# Substitutions in a minibinder against an unannotated Rhodoluna protein

The binder covered a patch where a helix and a strand of the target lie near each other, with nonpolar side chains flanked by charged residues and loops. The target was an unannotated protein from Rhodoluna, possibly a single domain of it, and the binder was a helical miniprotein of 80 residues.

Target sequence: MSAADLLKQLEGKGLKLAIAESLTGGMLCSELVSVAGASNVVLGSVVAYQTGLKASALGVNPQLLESNGAVDPEVAVQMAEGIRSRMSLQLLLATDRVIGVSTTGVAGPDEQDGKPVGTVFIAVAGVHGVKVWEEHFSGNRAAIRNLSVSAAIAHIGEYLAR

Starting binder sequence: SLYLRMRNALWDAENDEDLERVAESFQRDYERLLREGHNNREIKERIEELFRRFRASRDSDEKTALLKQIASAIRSLQNS

The two are predicted to dock like this:
């Protein structure tokens, strides 16, 4: 699924997209906004690259971060829920019209939080709840970050098809 | 991982019958963790209370919320 196809689907459903990034470092938002007309759908992105920013900027439970680290499926869930609720509040949007997406994982070259390189969690939050995917990508740091962007776009589409 | 499987099973549930099957699956996961020696008393008591509330509920939205809490508590037990 291309960024353009996803944005067309979101716009056709009257949905907005709020993005929370870690390992992708803004690349997910960049890929989406490269499409003309993205401003009709994309609200923006928070890059919570440092672990503590996941708590302060996105509302991830600090105790969860302390016990499990940043590369964790529940951290991804809370990142997606957090960005969805915070951007809805800040922009005065009905929360049921906003999709949240999150990326957190290990781009390498070293493992992190007890997870091997290539482990990535992606979560999508909407009115029907939150779904989380666990990925095991191969390749160098750049490949893992690029695959994470492509997978996030695909997973938003999969979420919308439910 | 156990937590991911539990979250996805709940996501796939479409009706009350599915929610009951998910609850039965979570009960088996809980019992397995007890047999493996995961025995934090406070977490066990929370899990058992959440299951009691699930069984007493007639509201599908409440049942779904309770199963989310049960999944999180089972994960905490596994990590204790």
């Amino acid at each position: 699924m291309s960024a353009a196809d996803l944005l067309k689907q979101l716009e056709g459903k009257g949905l907005k997209l709020a993005i929370a990034e870690s390992l992708t470092g803004g690349m997910l938002c960049s890929e989406l906004v490269s499409v003309a007309g993205a401003s009709n759908v994309v609200l923006g992105s928070v890059v919570a690259y440092q672990t503590g920013l996941k708590a302060s900027a996105l509302g991830v439970n600090p105790q969860l971060l302390e016990s499990n680290g940043a590369v964790d499926p529940e951290v991804a869930v809370q990142m997606a829920e957090g960005i969805r609720s915070r951007m809805s509040l800040q922009l005065l949007l009905a929360t049921d019209r906003v999709i949240g997406v999150s990326t957190t994982g290990v781009a390498g070259p070293d493992e992190q939080d007890g997870k091997p390189v290539g482990t990535v969690f992606i979560a999508v939050a909407g009115v029907h709840g939150v779904k989380v995917w666990e990925e095991h990508f191969s390749g160098n740091r750049a490949a893992i970050r690029n695959l994470s962007v492509s997978a996030a776009i695909a997973h938003i589409g999969e979420y919308l098809a439910r | 991982s156990l937590y991911l499987r539990m979250r996805n099973a709940l996501w796939d549930a479409e009706n009350d019958e599915d929610l009951e099957r998910v609850a039965e699956s979570f009960q088996r996961d809980y019992e397995r963790l007890l047999r493996e020696g995961h025995n934090n008393r406070e977490i066990k008591e929370r899990i058992e209370e959440l299951f009691r509330r699930f069984r007493a509920s007639r509201d599908s939205d409440e049942k779904t919320a309770l199963l989310k809490q049960i999944a999180s508590a089972i994960r905490s037990l596994q990590n204790s």

All structures and outcomes here were computed, and none was measured in an experiment. Each round applied one or two substitutions to the reference, meaning the best design up to that point, and compared the variant with it.

## Round 1: L4V

L4, in the binder's first helix, rested against target V132. With valine there, the design was predicted to bind far more tightly and became the reference. V4 lay against target P73 and E134, and binder S1 gained hydrogen bonds to E134, although binder A13 lost its backbone bond to target R162. The shorter side chain may have let the start of the helix settle closer.

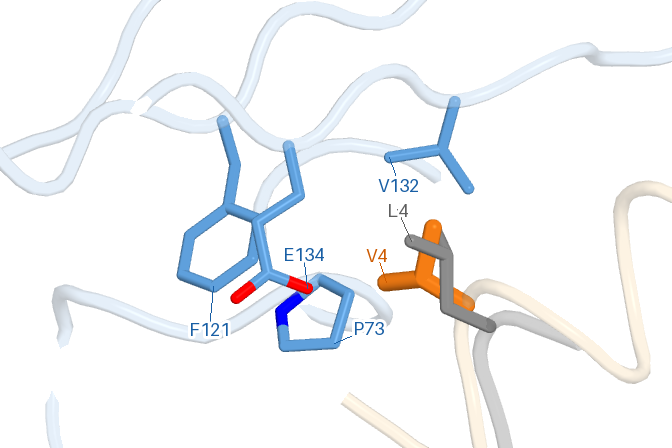
L4V is shown with the old side chain in gray, the new one in orange, and target P73, F121, V132 and E134 in blue. The close-ups each come from a single predicted structure, whose polar contacts are dashed; the description keeps to bonds found in a majority of the models.

## Round 2: S1Y/R7F

Binder S1 hydrogen-bonded to target E134 through its backbone and side chain, while R7 formed a salt bridge with target E74 and touched V77. Predicted binding was much weaker. The variant could not be placed reliably on the target, so its contacts offered no explanation.

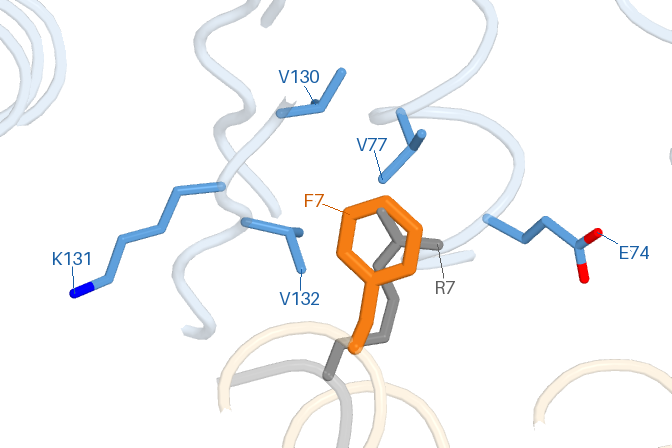
R7F is shown beside target E74, V77, V130 and V132.

## Round 3: R7Y/A13E

Tyrosine replaced the arginine that paired with target E74, and glutamate replaced A13, a loop residue that grazed target R162. The variant was predicted to bind far more weakly. Y7 lay across target V77, V130 and V132 without the salt bridge, and E13 found no lasting partner. Either substitution could have been responsible.

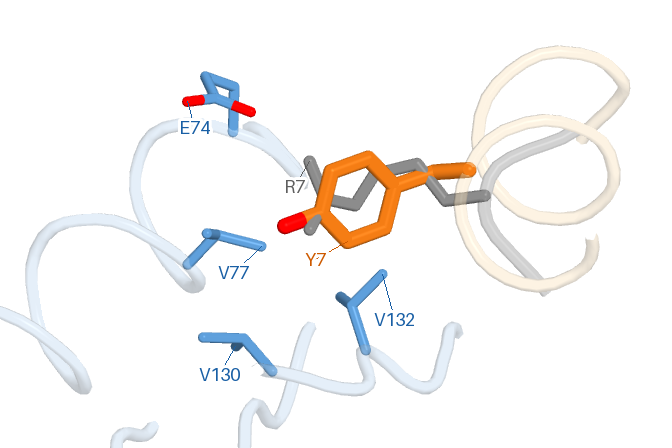
R7Y appears with target E74, V77, V130 and V132.

## Round 4: V4A/N8F

Binder V4 sat against target P73 and E134, whereas N8 only brushed target K131 and V132. Changing both weakened predicted binding sharply and left no dependable model of the complex. Alanine may have been too small or phenylalanine too bulky, but their effects were not separated.

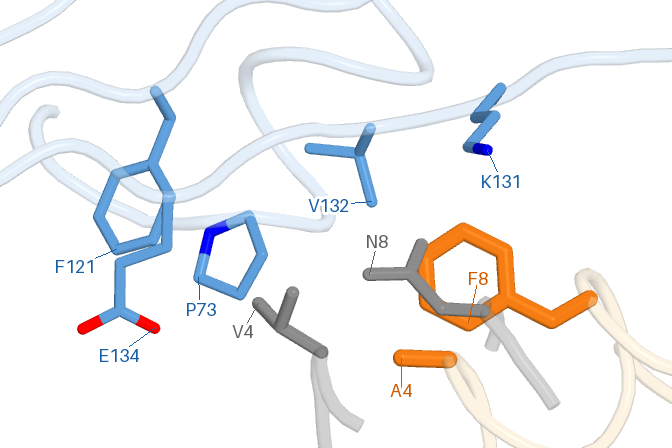
V4A and N8F are drawn near target P73, K131, V132 and E134.

## Round 5: S1Y

The binder's terminal serine, hydrogen-bonded to target E134, was changed alone. This design was predicted to bind much more weakly. Y1 still touched E134, but neither its backbone nor its side chain bonded to it, suggesting that a ring could not replace the close polar fit of serine.

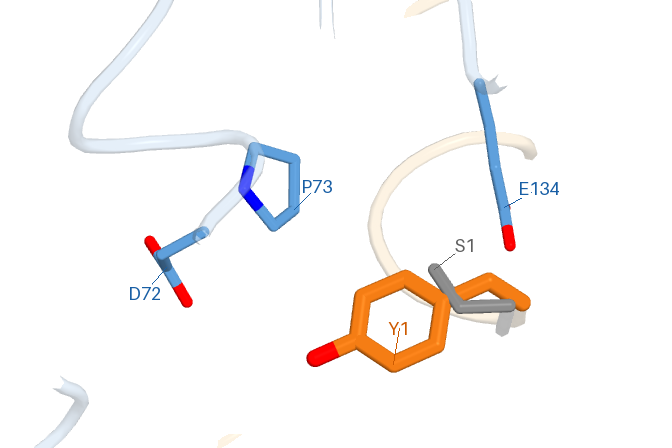
S1Y is shown with target D72, P73 and E134.

## Round 6: R7F

Phenylalanine replaced binder R7, which reached target E74 and V77. The model predicted weaker binding. F7 contacted target V77, V130 and V132, but the salt bridge disappeared, as did the hydrogen bond from binder Y3 to E74. Binder R75 also came near the like-charged target K115. The ring's nonpolar contacts apparently did not offset these costs.

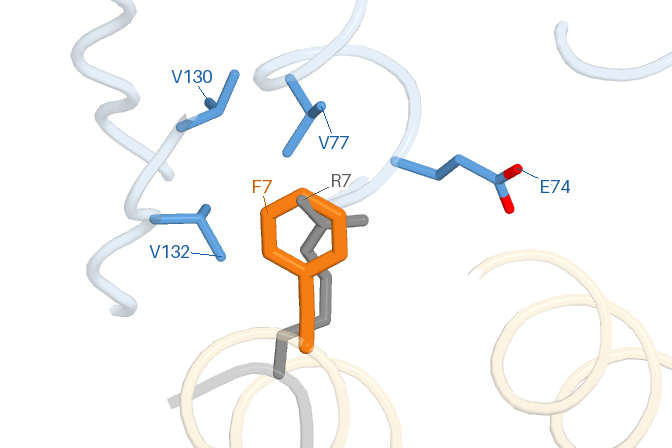
R7F is drawn among target E74, V77, V130 and V132.

## Round 7: R7K/E14W

Binder R7, the partner of target E74 and V77, became lysine, and E14, in marginal contact with target R162, became tryptophan. The pair was predicted to bind more weakly than the reference. K7 kept the salt bridge but lost V77, W14 leaned on R162, and binder Y3 no longer packed against E74. Preserving the charge at position 7 was not enough in this combination.

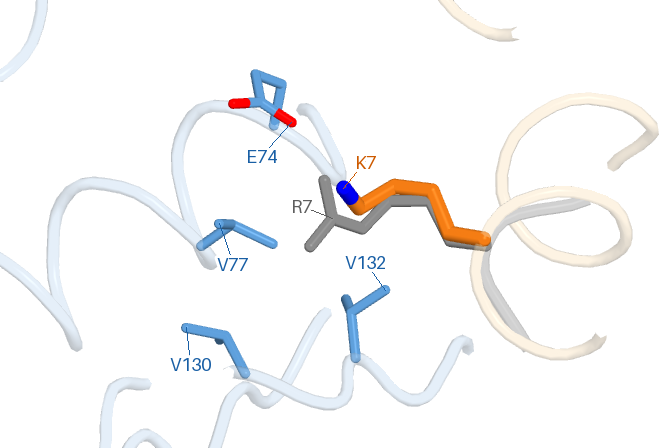
R7K appears beside target E74, V77, V130 and V132.

## Round 8: V4H/W11Q

Binder V4 touched target P73 and E134, and W11 nestled among target H128, G129, V130, K131, Y159 and R162. Predicted binding fell steeply, with no trustworthy bound arrangement. Removing the aromatic ring from that pocket was a plausible cause, though histidine might also have crowded the space around position 4.

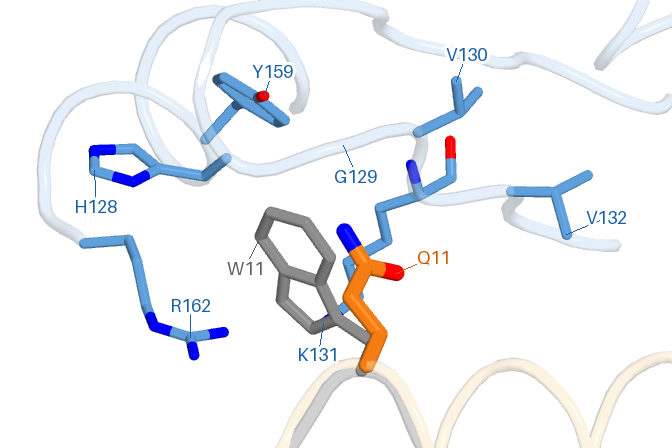
W11Q, with the variant overlaid on the earlier design's pose, is shown near target H128, V130, K131, Y159 and R162.

## Round 9: R7L/N8Y

These substitutions replaced binder R7, which met target E74 and V77, and N8, which skimmed target K131 and V132. The design was expected to bind far more weakly, and its position on the target was uncertain. Because the neighbors changed together, the result said little about leucine alone.

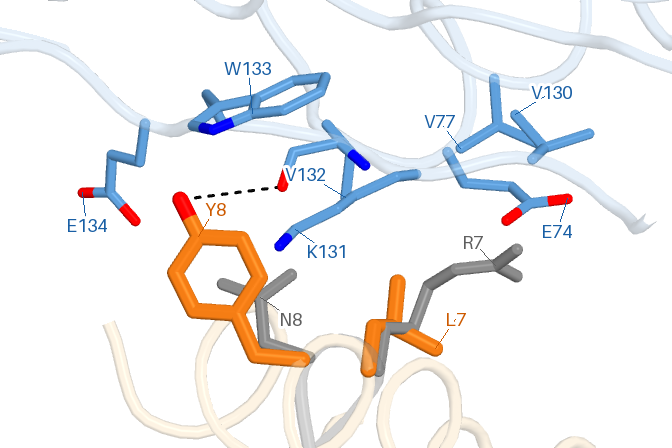
R7L and N8Y appear with target E74, V77, K131 and V132.

## Round 10: V4D/R7K

Aspartate replaced binder V4 beside target P73 and E134, and lysine replaced R7 opposite target E74. Much weaker binding was predicted, again without a reliable complex. A carboxylate near E134 could have been repelled, although V4D was never tested alone.

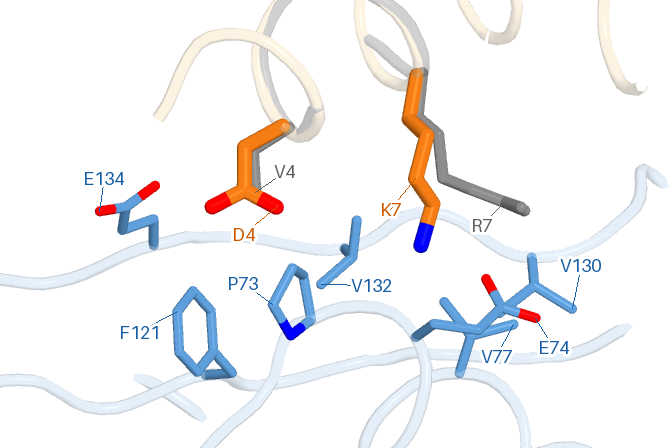
V4D and R7K, superimposed on the earlier design's pose, are drawn with target P73, E74, V132 and E134.

## Round 11: Y3W/E14D

Binder Y3 lay against target P73 and E74 and hydrogen-bonded to the latter, while E14 hardly reached target R162. The variant was predicted to bind more weakly. W3 extended to target V77 but lost the hydrogen bond, and binder R7 lost its hold on E74 and V77, perhaps displaced by the larger ring. New salt bridges from binder D14 to R162 and binder R75 to E74 did not compensate.

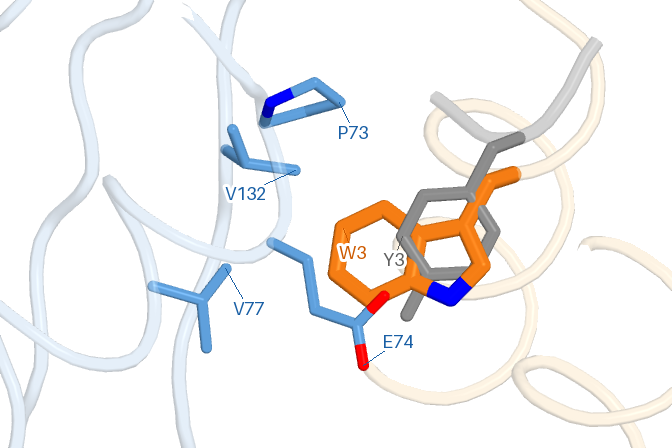
Y3W is shown against target P73, E74, V77 and V132.

## Round 12: R7I

Binder R7, with its salt bridge to target E74 and contact with V77, became isoleucine. This design was predicted to bind more tightly, making L4V/R7I the reference.

I7 settled on target V130 and V132, and binder V4 shifted from target E134 to V132. Binder K68 formed a salt bridge with target E81, and binder A13 regained its backbone bond to target R162, while the side chains of binder S1 and Y3 lost their hydrogen bonds. Since phenylalanine had fared worse here, a compact, branched shape probably mattered as well as hydrophobicity.

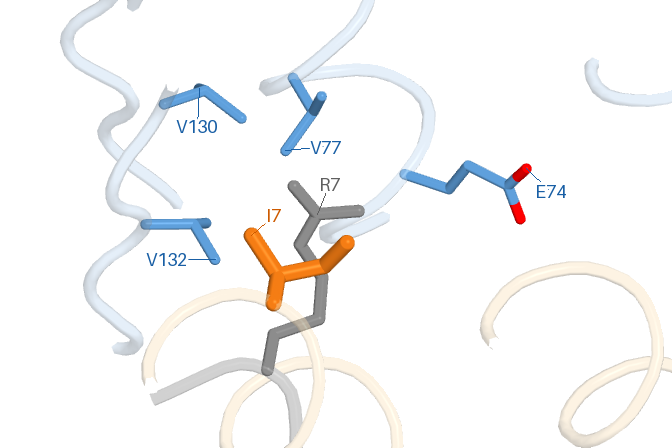
R7I is drawn with target E74, V77, V130 and V132.

## Round 13: W11F

Binder W11 contacted target G129, V130, K131, Y159 and R162, with a backbone hydrogen bond to R162. Phenylalanine left predicted binding essentially unchanged, and the reference kept tryptophan. F11 preserved those interactions and also touched target H128, so the smaller ring appeared sufficient for this pocket.

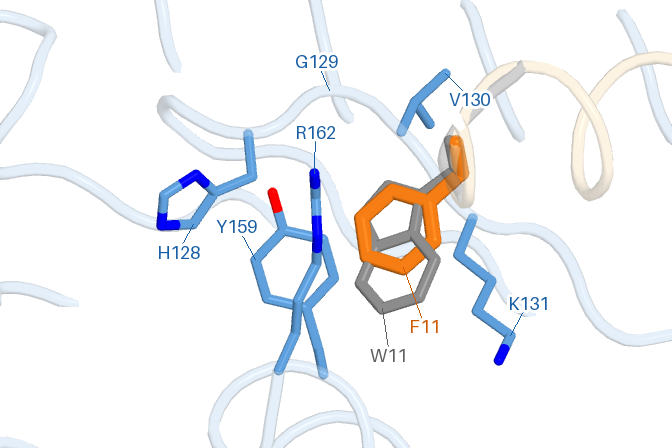
W11F appears among target H128, G129, V130, K131, Y159 and R162.

## Round 14: I7Y

Tyrosine replaced the isoleucine resting on target V130 and V132. The result was predicted to bind far more weakly. Y7 traded V130 for target V77, and the contacts that binder V4, A13 and K68 had gained with isoleucine vanished, although the hydrogen bonds of binder S1 and Y3 returned. The ring seemed to prevent the seating that isoleucine allowed.

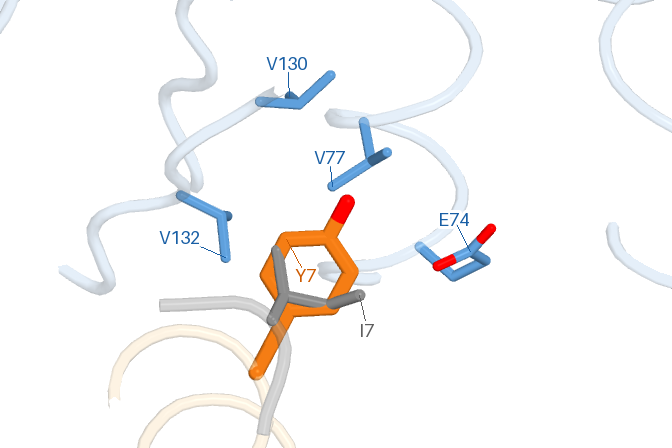
I7Y is shown near target E74, V77, V130 and V132.

## Round 15: N8D

In this reference, binder N8 fitted against target K131 and V132 and hydrogen-bonded to the V132 backbone. Aspartate caused a large drop in predicted binding. D8 formed a salt bridge with K131 but lost the packing and the backbone bond. Asparagine can donate a hydrogen bond to a backbone carbonyl and charged aspartate cannot, which may explain the difference between such similar shapes.

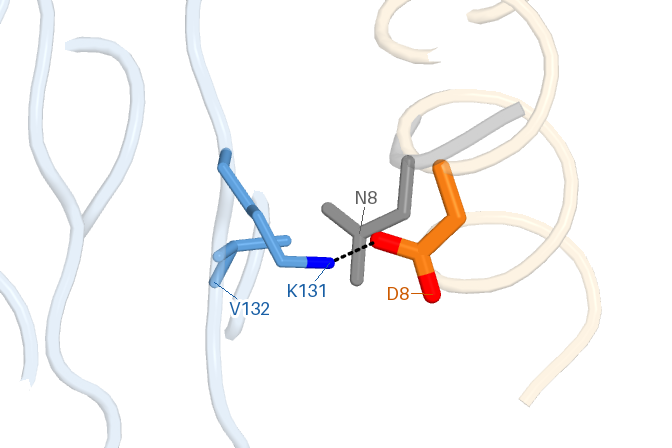
N8D is drawn beside target K131 and V132.

## Round 16: Y3F/S72M

Binder Y3 touched target P73 and E74, and S72, in the binder's fourth helix, hydrogen-bonded to E74. With both replaced, the design was predicted to bind more weakly. F3 kept the ring contacts, whereas M72 only grazed target E74 and Q78. The lost serine bond was a plausible cause, though neither substitution was isolated.

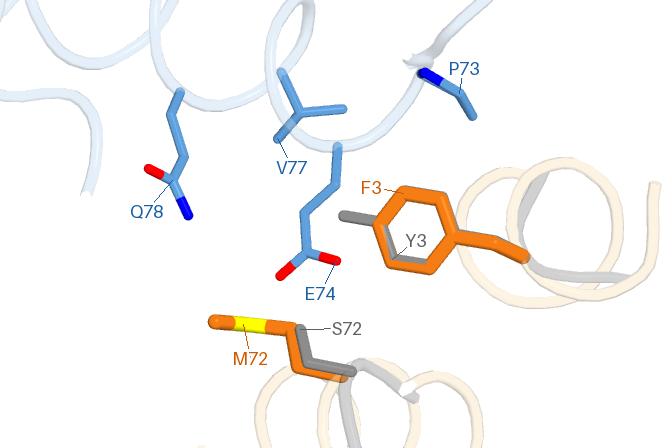
Y3F and S72M appear with target P73, E74, V77 and Q78.

## Round 17: W11F/R75H

Binder W11 occupied the pocket by target Y159 and R162, while R75 formed salt bridges with target D72 and E74 and touched P73. Tighter binding was predicted, and both substitutions entered the reference.

F11 held the pocket. H75 hydrogen-bonded to target N68 and D72 and lay against D72, P73 and E74. Binder N79 also reached target N68, and binder S1 regained its side-chain bond to target E134. Because W11F alone had been neutral, the gain probably came from histidine, which may have fitted this surface more closely than the long, flexible arginine.

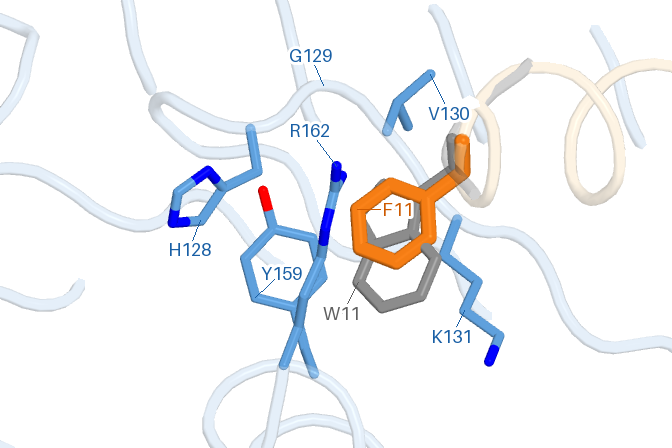
W11F is shown with target H128, V130, K131, Y159 and R162.

## Round 18: S72Y

Binder S72, hydrogen-bonded to target E74, became tyrosine. The variant was predicted to bind much more weakly. Y72 pressed against target L64 and E74 without that bond. As the methionine variant had hinted, this position seemed to suit a small hydrogen-bond donor.

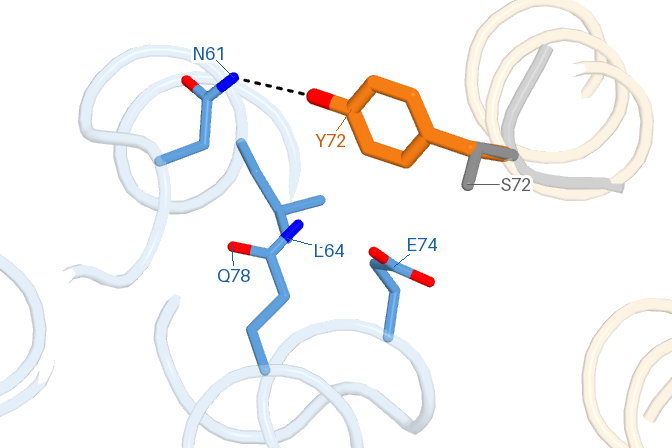
S72Y is drawn near target N61, L64, E74 and Q78.

## Final design: L4V/R7I/W11F/R75H

The best design came from round 17 and was predicted to bind far more tightly than the starting binder.

Final binder sequence: SLYVRMINALFDAENDEDLERVAESFQRDYERLLREGHNNREIKERIEELFRRFRASRDSDEKTALLKQIASAIHSLQNS

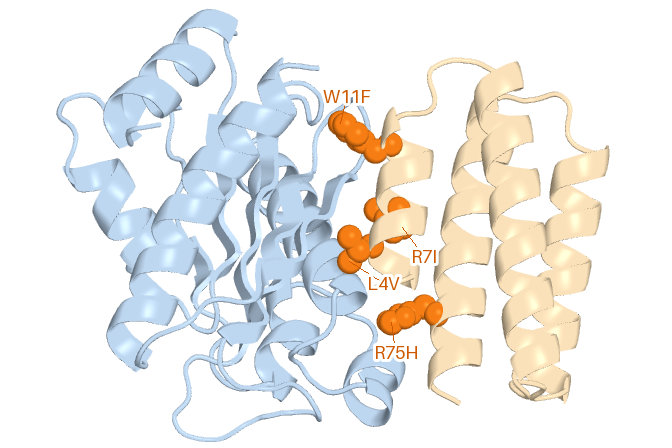
The whole final complex is shown with the target in pale blue, the binder in pale orange and the side chains that differ from the start as orange spheres.

## What the predictions favored on this target

The binder's first helix carried the nonpolar core of the interface. The predictions favored compact, branched side chains there, with valine at position 4 against target P73 and V132 and isoleucine at position 7 against target V130 and V132. Position 11 accepted either tryptophan or phenylalanine in the pocket by target Y159 and R162, while tyrosine at position 3 covered target P73 and E74.

Around that core, the predictions preferred modestly sized hydrogen-bonding residues. Binder S1 bonded to target E134, and binder N8 to the backbone of target V132. From the binder's fourth helix, S72 reached target E74 and H75 reached target N68 and D72, with K68 adding a salt bridge to target E81.

The clearest things to avoid were aromatic rings at binder position 7, tyrosine at 1 or 72, and aspartate at 8. Alanine, histidine or aspartate at 4, aromatics at 8, tryptophan at 3 and glutamine at 11 appeared only in paired substitutions, so the evidence against them was less direct. Overall, close fit and well-placed hydrogen bonds seemed to matter more to predicted binding than added bulk or extra salt bridges.